# Fitting an antibody to ribosomal protein eL22

The surface this antibody covers joins two helices, their neighbouring loops and a little strand, mixing exposed hydrophobic side chains with charged ones. It belongs to eL22, a large ribosomal subunit protein of Schizosaccharomyces pombe. All structures and binding outcomes here are computed predictions, not measurements.

Target sequence: MVKKNTKVSNKYIIDATAAVNDKIFDVAAFEKYLIDRIKVDGKTGNLGSSVVVSREGSSKIAVIAHIDFSGRYLKYLTKKFLKKHSLRDWLRVVSTKKGVYELRYYNVVVGNDEEEQ

Starting antibody Fv: VH: QVQLQESGPGLVKPSQTLSLTCSFSGFSAPASIIDMGWIRQPSGKGLEWLAHILHNGDKSYNPSLKSRLTISKDTSKNQVSLKITSVTAADTAVYFCAHFLYMTEVFYYWGQGTLVTVSS VL: DIQMTQSTSSLSASVGDRVTITCRASQSIGYDLNWYQQKPGKAVKLLIYYTNNLESGVPSRFSGSGSGTDYTLTISSLQQEDFATYFCQQGYSLPLTFGQGTKLEIK

Here is the predicted structure of the unmutated complex.
């Protein structure tokens, strides 16, 4: 059987559950940011069917890319969103497994009462 | 779970300064990232937003009271405070603190409120 | 300032009724409309944010709709615990403003 030359789809998950539960992060605002800021062919606002951004449950964002699209690029955009909202000093973007990123508070010691940078 | 508790003087004389404190706890996040605001409600009336303070240090005040209001946050004590100068009978109300998320401009968690009466 | 008007200050209904509470903004607010529930002696509770998003733990009988200047909160089948005052709030611009409230009383 001859394999067709089709692009491999990659699915990425950004899990913001901890920050959403604390009401310091809004997945709808982040979804819109990604839709507006992801570049396709060097241009924003050019997703078409090439990149699909959607919510998965109440605290996760899924990005499905049918074009060449790196997890590193998604992590970069996520960090930029956090900086835009002055959250970067408190939240880090951690790869928990291939294609899955989690927003975690910086290392919290002693019962969550200490400020962490 | 998240708890917010207002503390105030109960009774204040006209022309004095009203000082309010809100203690918050139960967040997984550090106190420094928690945005807070103050809302008041005169008896039998609607809610009036007074001020909020954001984790980047930005403060916003209701213009109708702006010159009389001061909001501050002490992250070491998990407290947010509001001062209202030169109070009158019009400042008699229940005062609430609430967790504010600037991203959505929503007040998610509220305290029980504390009654302040301005009376001579 | 954006004025928020709830035209009905008090509303009576029976358990099981469908209840609609309205809120009007003095200008378009781009779906930035939130609904809160207040019961005497209790903390104010967020019900709905951004017109139609149900807050976690809020019963599905609550729903919101609207656009532009006109917004509604609907309770599809009124329950005993729904006796309360309901406030809308715009988040479109500072100062943040609330409606004056609609008190829901059960007969």
């Amino acid at each position: 059987m001859v394999k067709k030359n089709t692009k491999v789809s990659n699915k990425y998950i950004i899990d913001a559950t901890a920050a959403v539960n604390d009401k310091i992060f809004d997945v709808a605002a982040f979804e819109k940011y990604l839709i507006d800021r992801i570049k396709v062919d060097g241009k924003t606002g050019n997703l078409g069917s090439s990149v699909v951004v959607s919510r998965e449950g109440s605290s996760k964002i899924a990005v499905i890319a049918h074009i060449d699209f790196s997890g590193r690029y998604l992590k970069y955009l996520t960090k930029k969103f956090l900086k835009k909202h002055s959250l970067r000093d408190w939240l880090r973007v951690v790869s928990t497994k291939k294609g899955v990123y989690e927003l975690r508070y910086y290392n919290v010691v002693v019962g969550n009462d200490e400020e962490e940078q | 779970q998240v708890q917010l508790q207002e503390s105030g003087p109960g009774l204040v004389k006209p022309s004095q300064t009203l000082s309010l404190t809100c203690s918050f706890s139960g967040f997984s996040a550090p106190a420094s990232i928690i945005d807070m605001g103050w809302i008041r409600q005169p008896s039998g009336k609607g809610l009036e937003w007074l001020a909020h303070i954001l984790h980047n240090g930005d403060k916003s005040y209701n213009p109708s009271l702006k010159s009389r209001l001061t909001i501050s946050k002490d992250t070491s004590k998990n407290q947010v405070s509001l001062k209202i100068t030169s109070v009158t009978a019009a400042d008699t109300a229940v005062y609430f603190c609430a967790h504010f998320l600037y991203m959505t401009e929503v007040f998610y968690y509220w305290g029980q409120g504390t009654l302040v009466t301005v009376s001579s | 300032d954006i004025q928020m008007t709830q035209s009905t200050s008090s509303l009576s209904a029976s358990v099981g009724d469908r209840v609609t509470i309205t809120c009007r903004a003095s200008q378009s607010i781009g779906y930035d409309l939130n609904w809160y529930q207040q019961k005497p002696g209790k903390a104010v509770k967020l019900l709905i944010y951004y017109t139609n998003n149900l807050e976690s733990g809020v019963p599905s009988r609550f729903s919101g709709s609207g656009s532009g200047t006109d917004y509604t909160l609907t309770i599809s089948s009124l329950q005993q615990e729904d006796f309360a005052t309901y406030f809308c709030q715009q988040g479109y611009s500072l100062p943040l403003t609330f409606g004056q409230g609609t008190k829901l009383e059960i007969k």

H: and L: mark the antibody's heavy and light chains, and unprefixed residues are the target's. Numbering is sequential along each chain. The starting antibody is the first running best.

## H:A29V, H:S32G and H:I33L

H:Ala29 touches Tyr105 and hydrogen-bonds through its backbone to Asp22, H:Ser32 bonds to Trp90, and H:Ile33 meets Ile24, Leu87 and Trp90. Do these swaps reduce predicted affinity?

No, it stays about level, and the running best stands. H:Val29 rests against Asp22 and Tyr105, H:Gly32 only grazes Trp90, and H:Leu33 misses Leu87. New contacts with His85 and Ala28 may offset the losses.

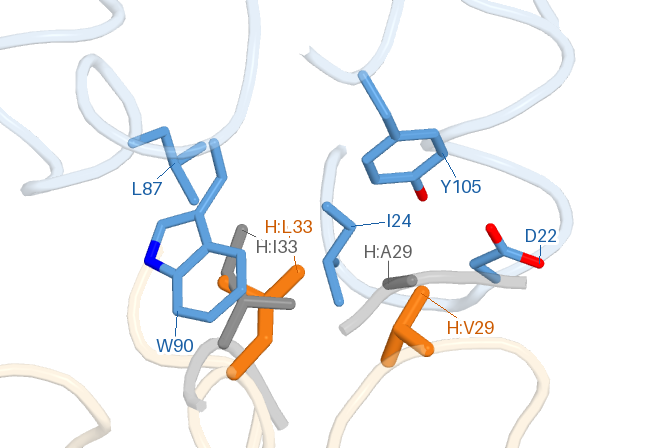
H:I33L and H:A29V, with old side chains gray, new ones orange, and target residues Asp22, Ile24, Leu87, Trp90 and Tyr105 blue. In every panel, a dashed line is a polar contact in that particular model; the discussion ignores those that don't recur across predictions.

## H:A29V and L:D32Y

H:Ala29 contacts Asp22 and Tyr105, while L:Asp32 has no lasting target partner. Does this mutant retain, exceed or fall short of the running best's predicted binding?

It far exceeds it and becomes the running best. H:Val29 lies against Asp22 and Tyr105. L:Tyr32 finds no steady partner, but L:Tyr49 gains Asp26 and L:Tyr50 gains Ala28 and Ala29. The light chain may sit better, though neither swap can take sole credit.

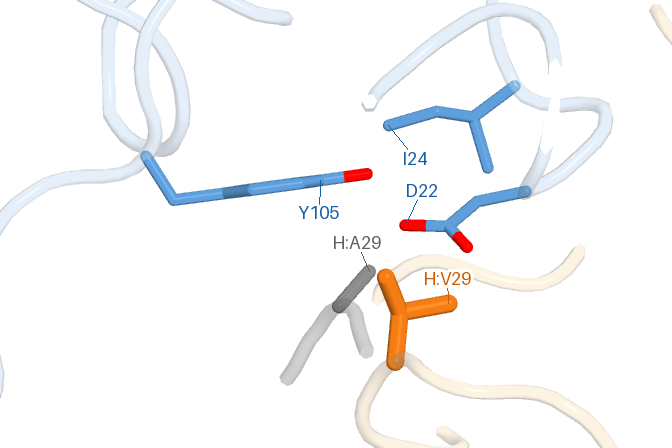
H:A29V beside Asp22, Ile24 and Tyr105.

## H:M103V and L:N53Y

H:Met103 nestles among Phe25, Asp26, Ala29, Phe81 and His85, and L:Asn53 hydrogen-bonds to Arg55. How do the swaps affect the computed favourability of binding?

It goes down. L:Tyr53 keeps Arg55 and adds Val27, Ala28 and Glu31, but H:Val103 reaches only Ala29 and His85. Losing the phenylalanines may outweigh those gains.

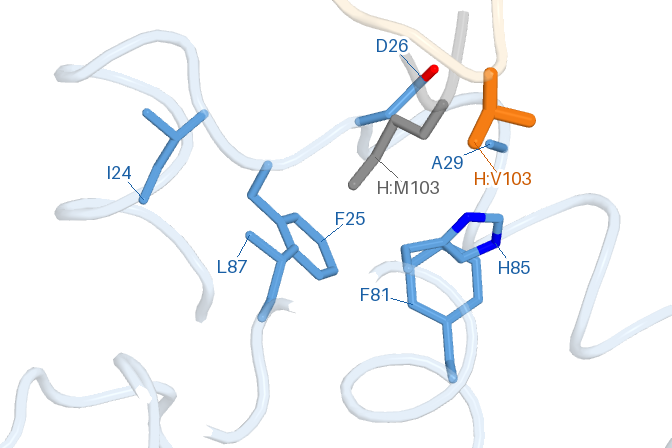
H:M103V with Phe25, Asp26, Ala29, Phe81 and His85.

## H:I34Y and L:E55W

H:Ile34 brushes Ile24, and L:Glu55 forms a salt bridge with Lys23. Do these swaps lower predicted affinity?

Yes, they lower it. H:Tyr34 bonds to the Asp22 backbone and leans on Ile24, while L:Trp55 lies against Lys23. H:Tyr108 loses that lysine and H:Ile33 loses Leu87, so the larger rings may crowd their neighbours.

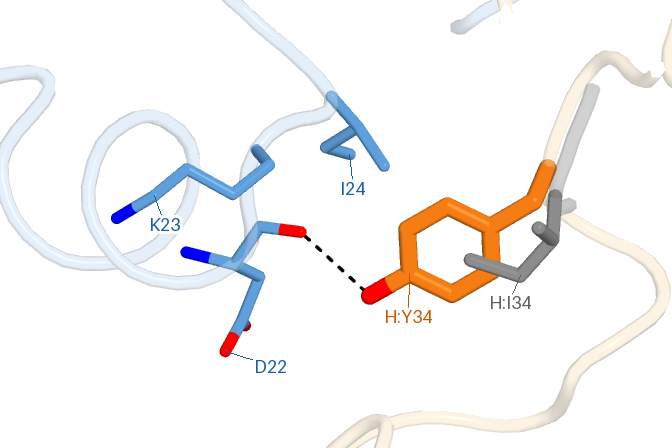
H:I34Y beside Asp22, Lys23 and Ile24.

## H:L101Y, H:M103T and L:Y31E

H:Leu101 touches Ile24, H:Met103 the patch around Phe25 and Phe81, and L:Tyr31 touches Lys32. Does predicted binding match, surpass or trail the running best?

It trails by a wide margin. The antibody cannot be placed reliably, so disrupted hydrophobic packing is only a possible explanation.

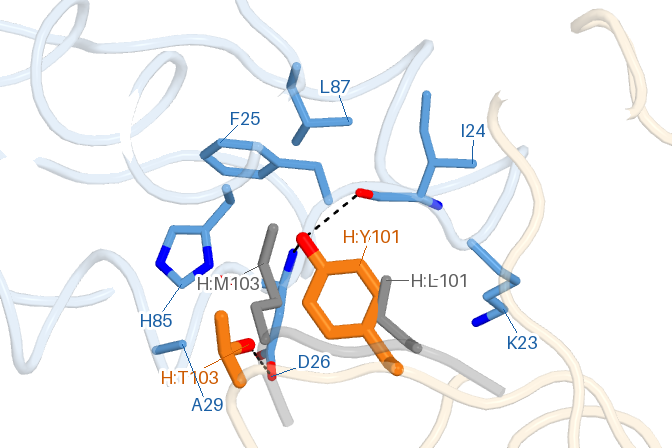
H:M103T and H:L101Y with Ile24, Phe25, Asp26 and His85.

## H:V29S, H:D35E and H:T104S

H:Val29 meets Asp22 and Tyr105, H:Thr104 meets Asp26, and H:Asp35 lacks a steady target contact. What happens to the modelled favourability of binding?

It drops sharply. Both serines remove nonpolar surface, but the modelled placement is too uncertain to reveal a cause.

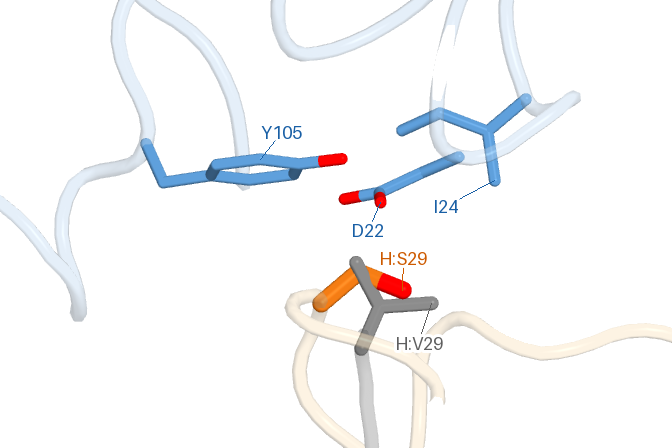
H:V29S beside Asp22, Ile24 and Tyr105.

## H:I33L and H:Y102E

H:Ile33 sits against Ile24, Leu87 and Trp90, while H:Tyr102 skims His85. Do these swaps reduce expected affinity?

No, they raise it, and both carry forward. H:Leu33 keeps Ile24 and Trp90, and H:Glu102 hydrogen-bonds to His85. A carboxylate plausibly suits that histidine, although its effect is not isolated.

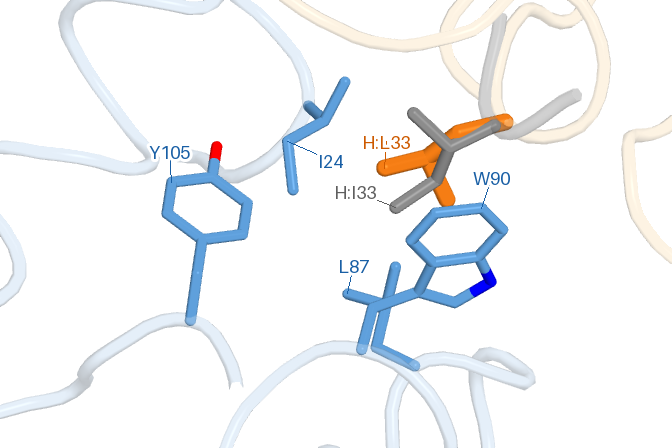
H:I33L among Ile24, Leu87, Trp90 and Tyr105.

## H:H99Y, L:N53Q and L:E55K

H:His99 touches Lys23, L:Glu55 pairs with that lysine's charge, and L:Asn53 bonds to Arg55. Does the mutant retain, exceed or fall short of the running best's computed binding?

It exceeds it and takes over as the running best. H:Tyr99 lies along Lys23 and bonds to its backbone, while the longer L:Gln53 keeps Arg55 and reaches Ala28. L:Lys55 has no steady partner, so these gains may compensate for the lost salt bridge.

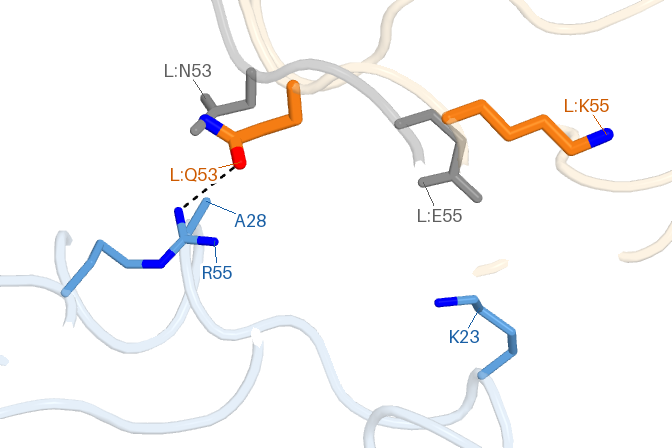
L:N53Q and L:E55K with Lys23, Ala28 and Arg55.

## H:Y99P and L:Y31K

H:Tyr99 holds Lys23, and L:Tyr31 rests on Lys32. How does the predicted favourability of binding respond?

It falls steeply, leaving no trustworthy arrangement to inspect. Proline might distort the heavy chain's third binding loop, and the new lysine might repel Lys32.

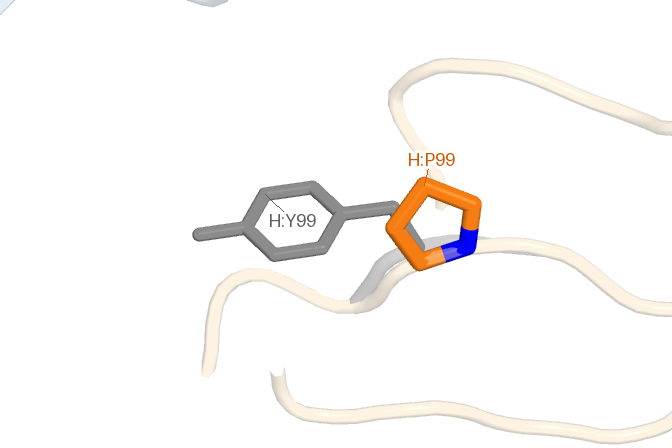
H:Y99P, with the old binder laid onto the new pose.

## H:S32G, H:Y99H and H:L101G

H:Ser32 contacts Trp90, H:Tyr99 holds Lys23, and H:Leu101 covers Ile24. Do the swaps weaken predicted affinity?

Yes, greatly. H:Gly32 and H:His99 hardly reach their partners, and H:Gly101 has none. The smaller residues probably leave gaps, and glycines may loosen the loops.

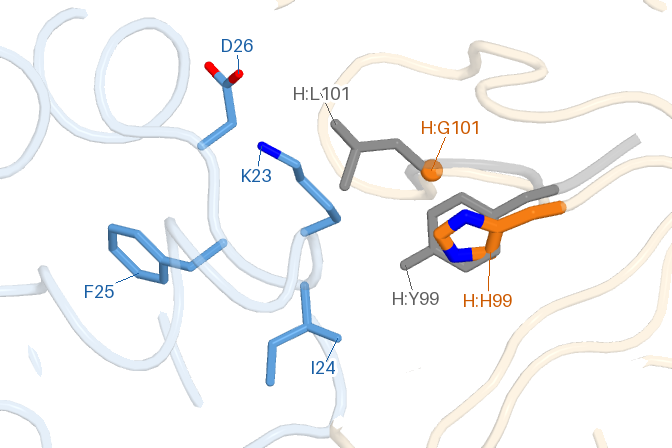
H:Y99H and H:L101G with Lys23, Ile24, Phe25 and Asp26.

## H:S28G and H:A31S

H:Ser28 hydrogen-bonds to Asp22, while H:Ala31 makes no lasting target contact. Does modelled binding equal, beat or lag the running best?

It roughly equals it, and the swaps are not kept. H:Gly28 only brushes Asp22, and H:Ser31 stays unengaged. The lost bond may matter little, or be balanced by added packing on Tyr105 and Lys32.

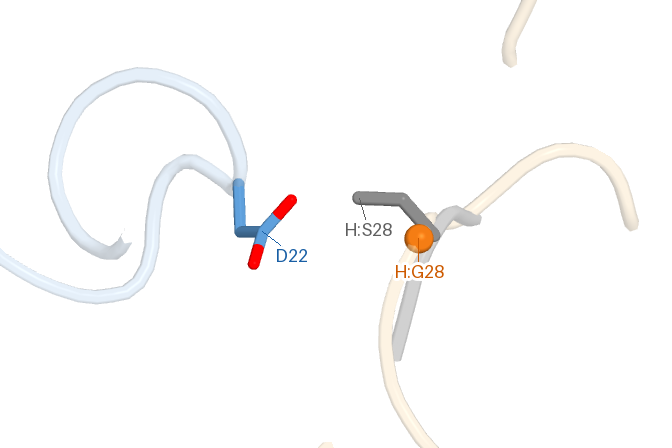
H:S28G beside Asp22.

## H:Y99Q and L:Y49H

H:Tyr99 presses on Lys23 and bonds to its backbone, and the framework residue L:Tyr49 bonds to Asp26. How is the computed favourability of binding affected?

It goes far down. Both hydrogen bonds survive, but H:Gln99 no longer packs against Lys23, and packing elsewhere on His85, Lys32 and Ala29 is lost. Hydrogen bonds alone apparently cannot replace the tyrosines' fit.

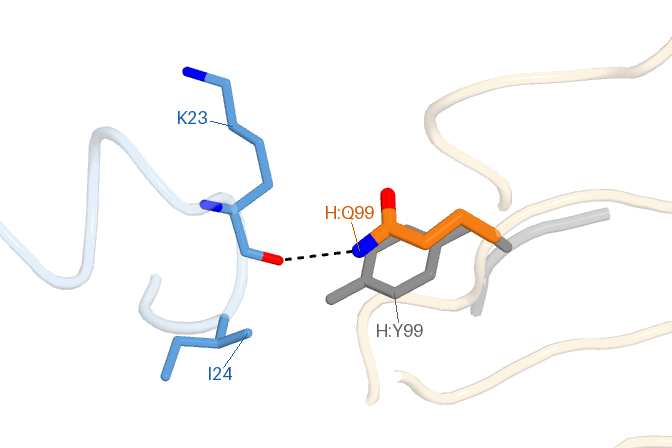
H:Y99Q beside Lys23 and Ile24.

## H:S32G and H:Y99H

H:Ser32 touches Trp90, and H:Tyr99 lies along Lys23. Does this pair of swaps reduce predicted affinity?

Yes, it does. H:Gly32 scarcely meets Trp90, and H:His99 keeps only the backbone bond. The loss is milder than when H:L101G accompanies the same swaps, suggesting that leucine's cover of Ile24 matters.

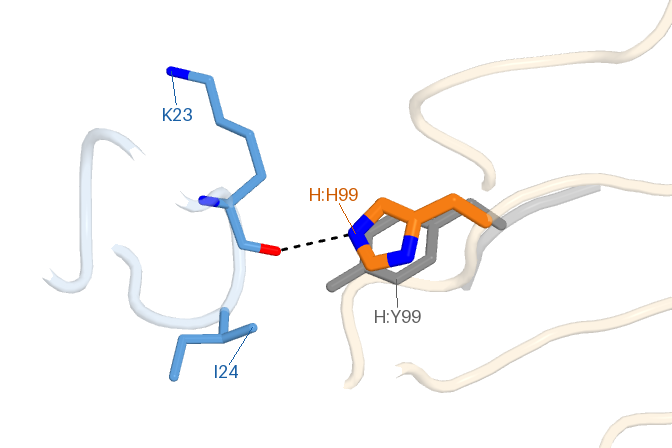
H:Y99H beside Lys23 and Ile24.

## H:M103Q, H:E105G and L:Q53D

H:Met103 contacts Phe25, Asp26, Phe81 and His85, L:Gln53 contacts Ala28 and Arg55, and H:Glu105 has no steady partner. Does the mutant retain, exceed or fall short of the running best's predicted binding?

It falls short. H:Gln103 keeps those neighbours and bonds to the Ile24 and Asp26 backbones. L:Asp53 forms a salt bridge with Arg55 but leaves Ala28, and H:Leu101 loses Ile24. The new bonds may not repay the cost of stripping water from polar groups.

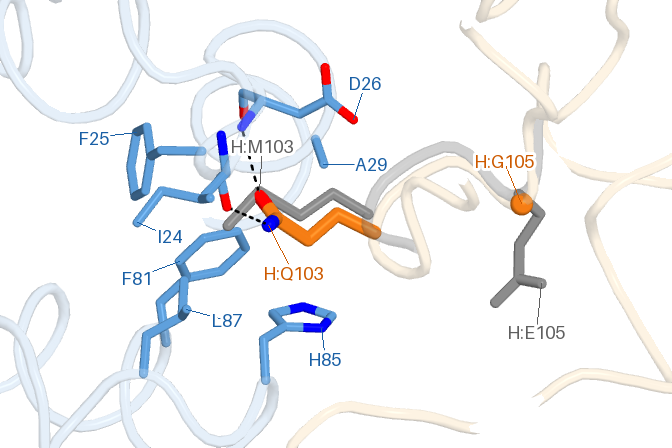
H:M103Q and H:E105G with Ile24, Phe25, Asp26, Phe81 and His85.

## H:Y99H and L:K55E

H:Tyr99 engages Lys23, while L:Lys55 has no lasting target contact. What do the swaps do to the expected favourability of binding?

They lower it, although H:His99 keeps both kinds of contact with Lys23 and L:Glu55 restores the salt bridge. These local contacts do not explain the result, but lost packing on His85 and Lys32 may contribute.

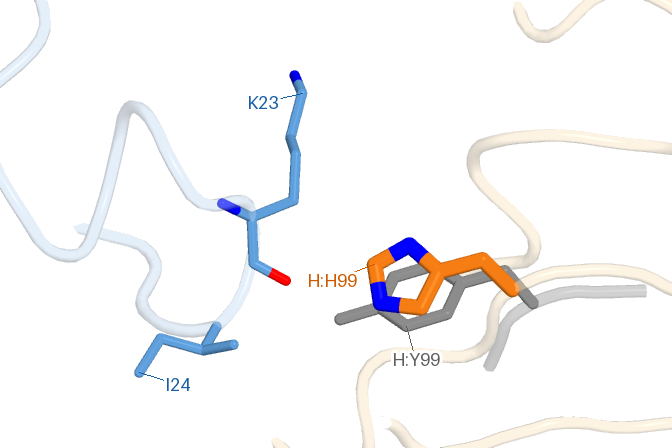
H:Y99H with Lys23 and Ile24.

## The best design and what eL22 wants

The best design carries H:A29V, H:I33L, H:H99Y, H:Y102E, L:D32Y, L:N53Q and L:E55K. It is predicted to bind far better than the start, with a confidently modelled interface.

Final sequence: VH: QVQLQESGPGLVKPSQTLSLTCSFSGFSVPASLIDMGWIRQPSGKGLEWLAHILHNGDKSYNPSLKSRLTISKDTSKNQVSLKITSVTAADTAVYFCAYFLEMTEVFYYWGQGTLVTVSS VL: DIQMTQSTSSLSASVGDRVTITCRASQSIGYYLNWYQQKPGKAVKLLIYYTNQLKSGVPSRFSGSGSGTDYTLTISSLQQEDFATYFCQQGYSLPLTFGQGTKLEIK

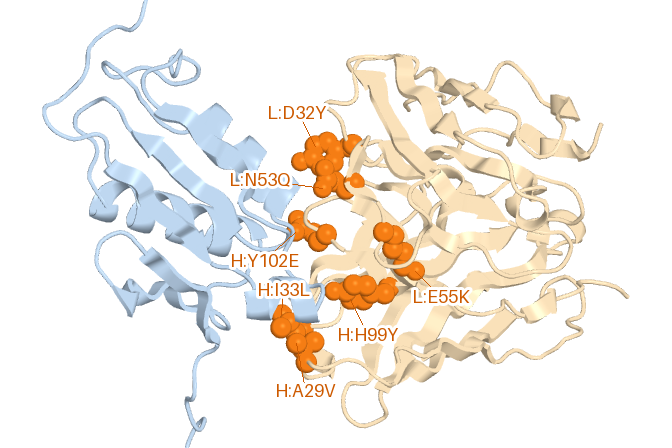
The final complex, with the target pale blue, the binder pale orange and side chains that differ from the start as orange spheres.

The predictions favour a nonpolar centre: H:Leu101 on Ile24, H:Leu33 on Ile24 and Trp90, and the long H:Met103 reaching Phe25 and Phe81. Around it they favour aromatic rings, with H:Tyr99, H:Tyr108 and H:Tyr109 against Lys23, L:Tyr31 against Lys32, and L:Tyr50 over Ala28 and Ala29. Hydrogen bonds complete the fit, from H:His55, H:Asn56 and H:Glu102 around His85 and Ser86, L:Tyr49 to Asp26, and L:Gln53 to Arg55.

Because the swaps come in groups, most single-position preferences remain inferences. The predictions argue against shortening H:Met103 or making it polar, removing the H:Leu101 side chain, replacing H:Tyr99, or putting large rings at H:34 and L:55 together. On this surface they favour preserving close packing over trading it for another hydrogen bond or salt bridge.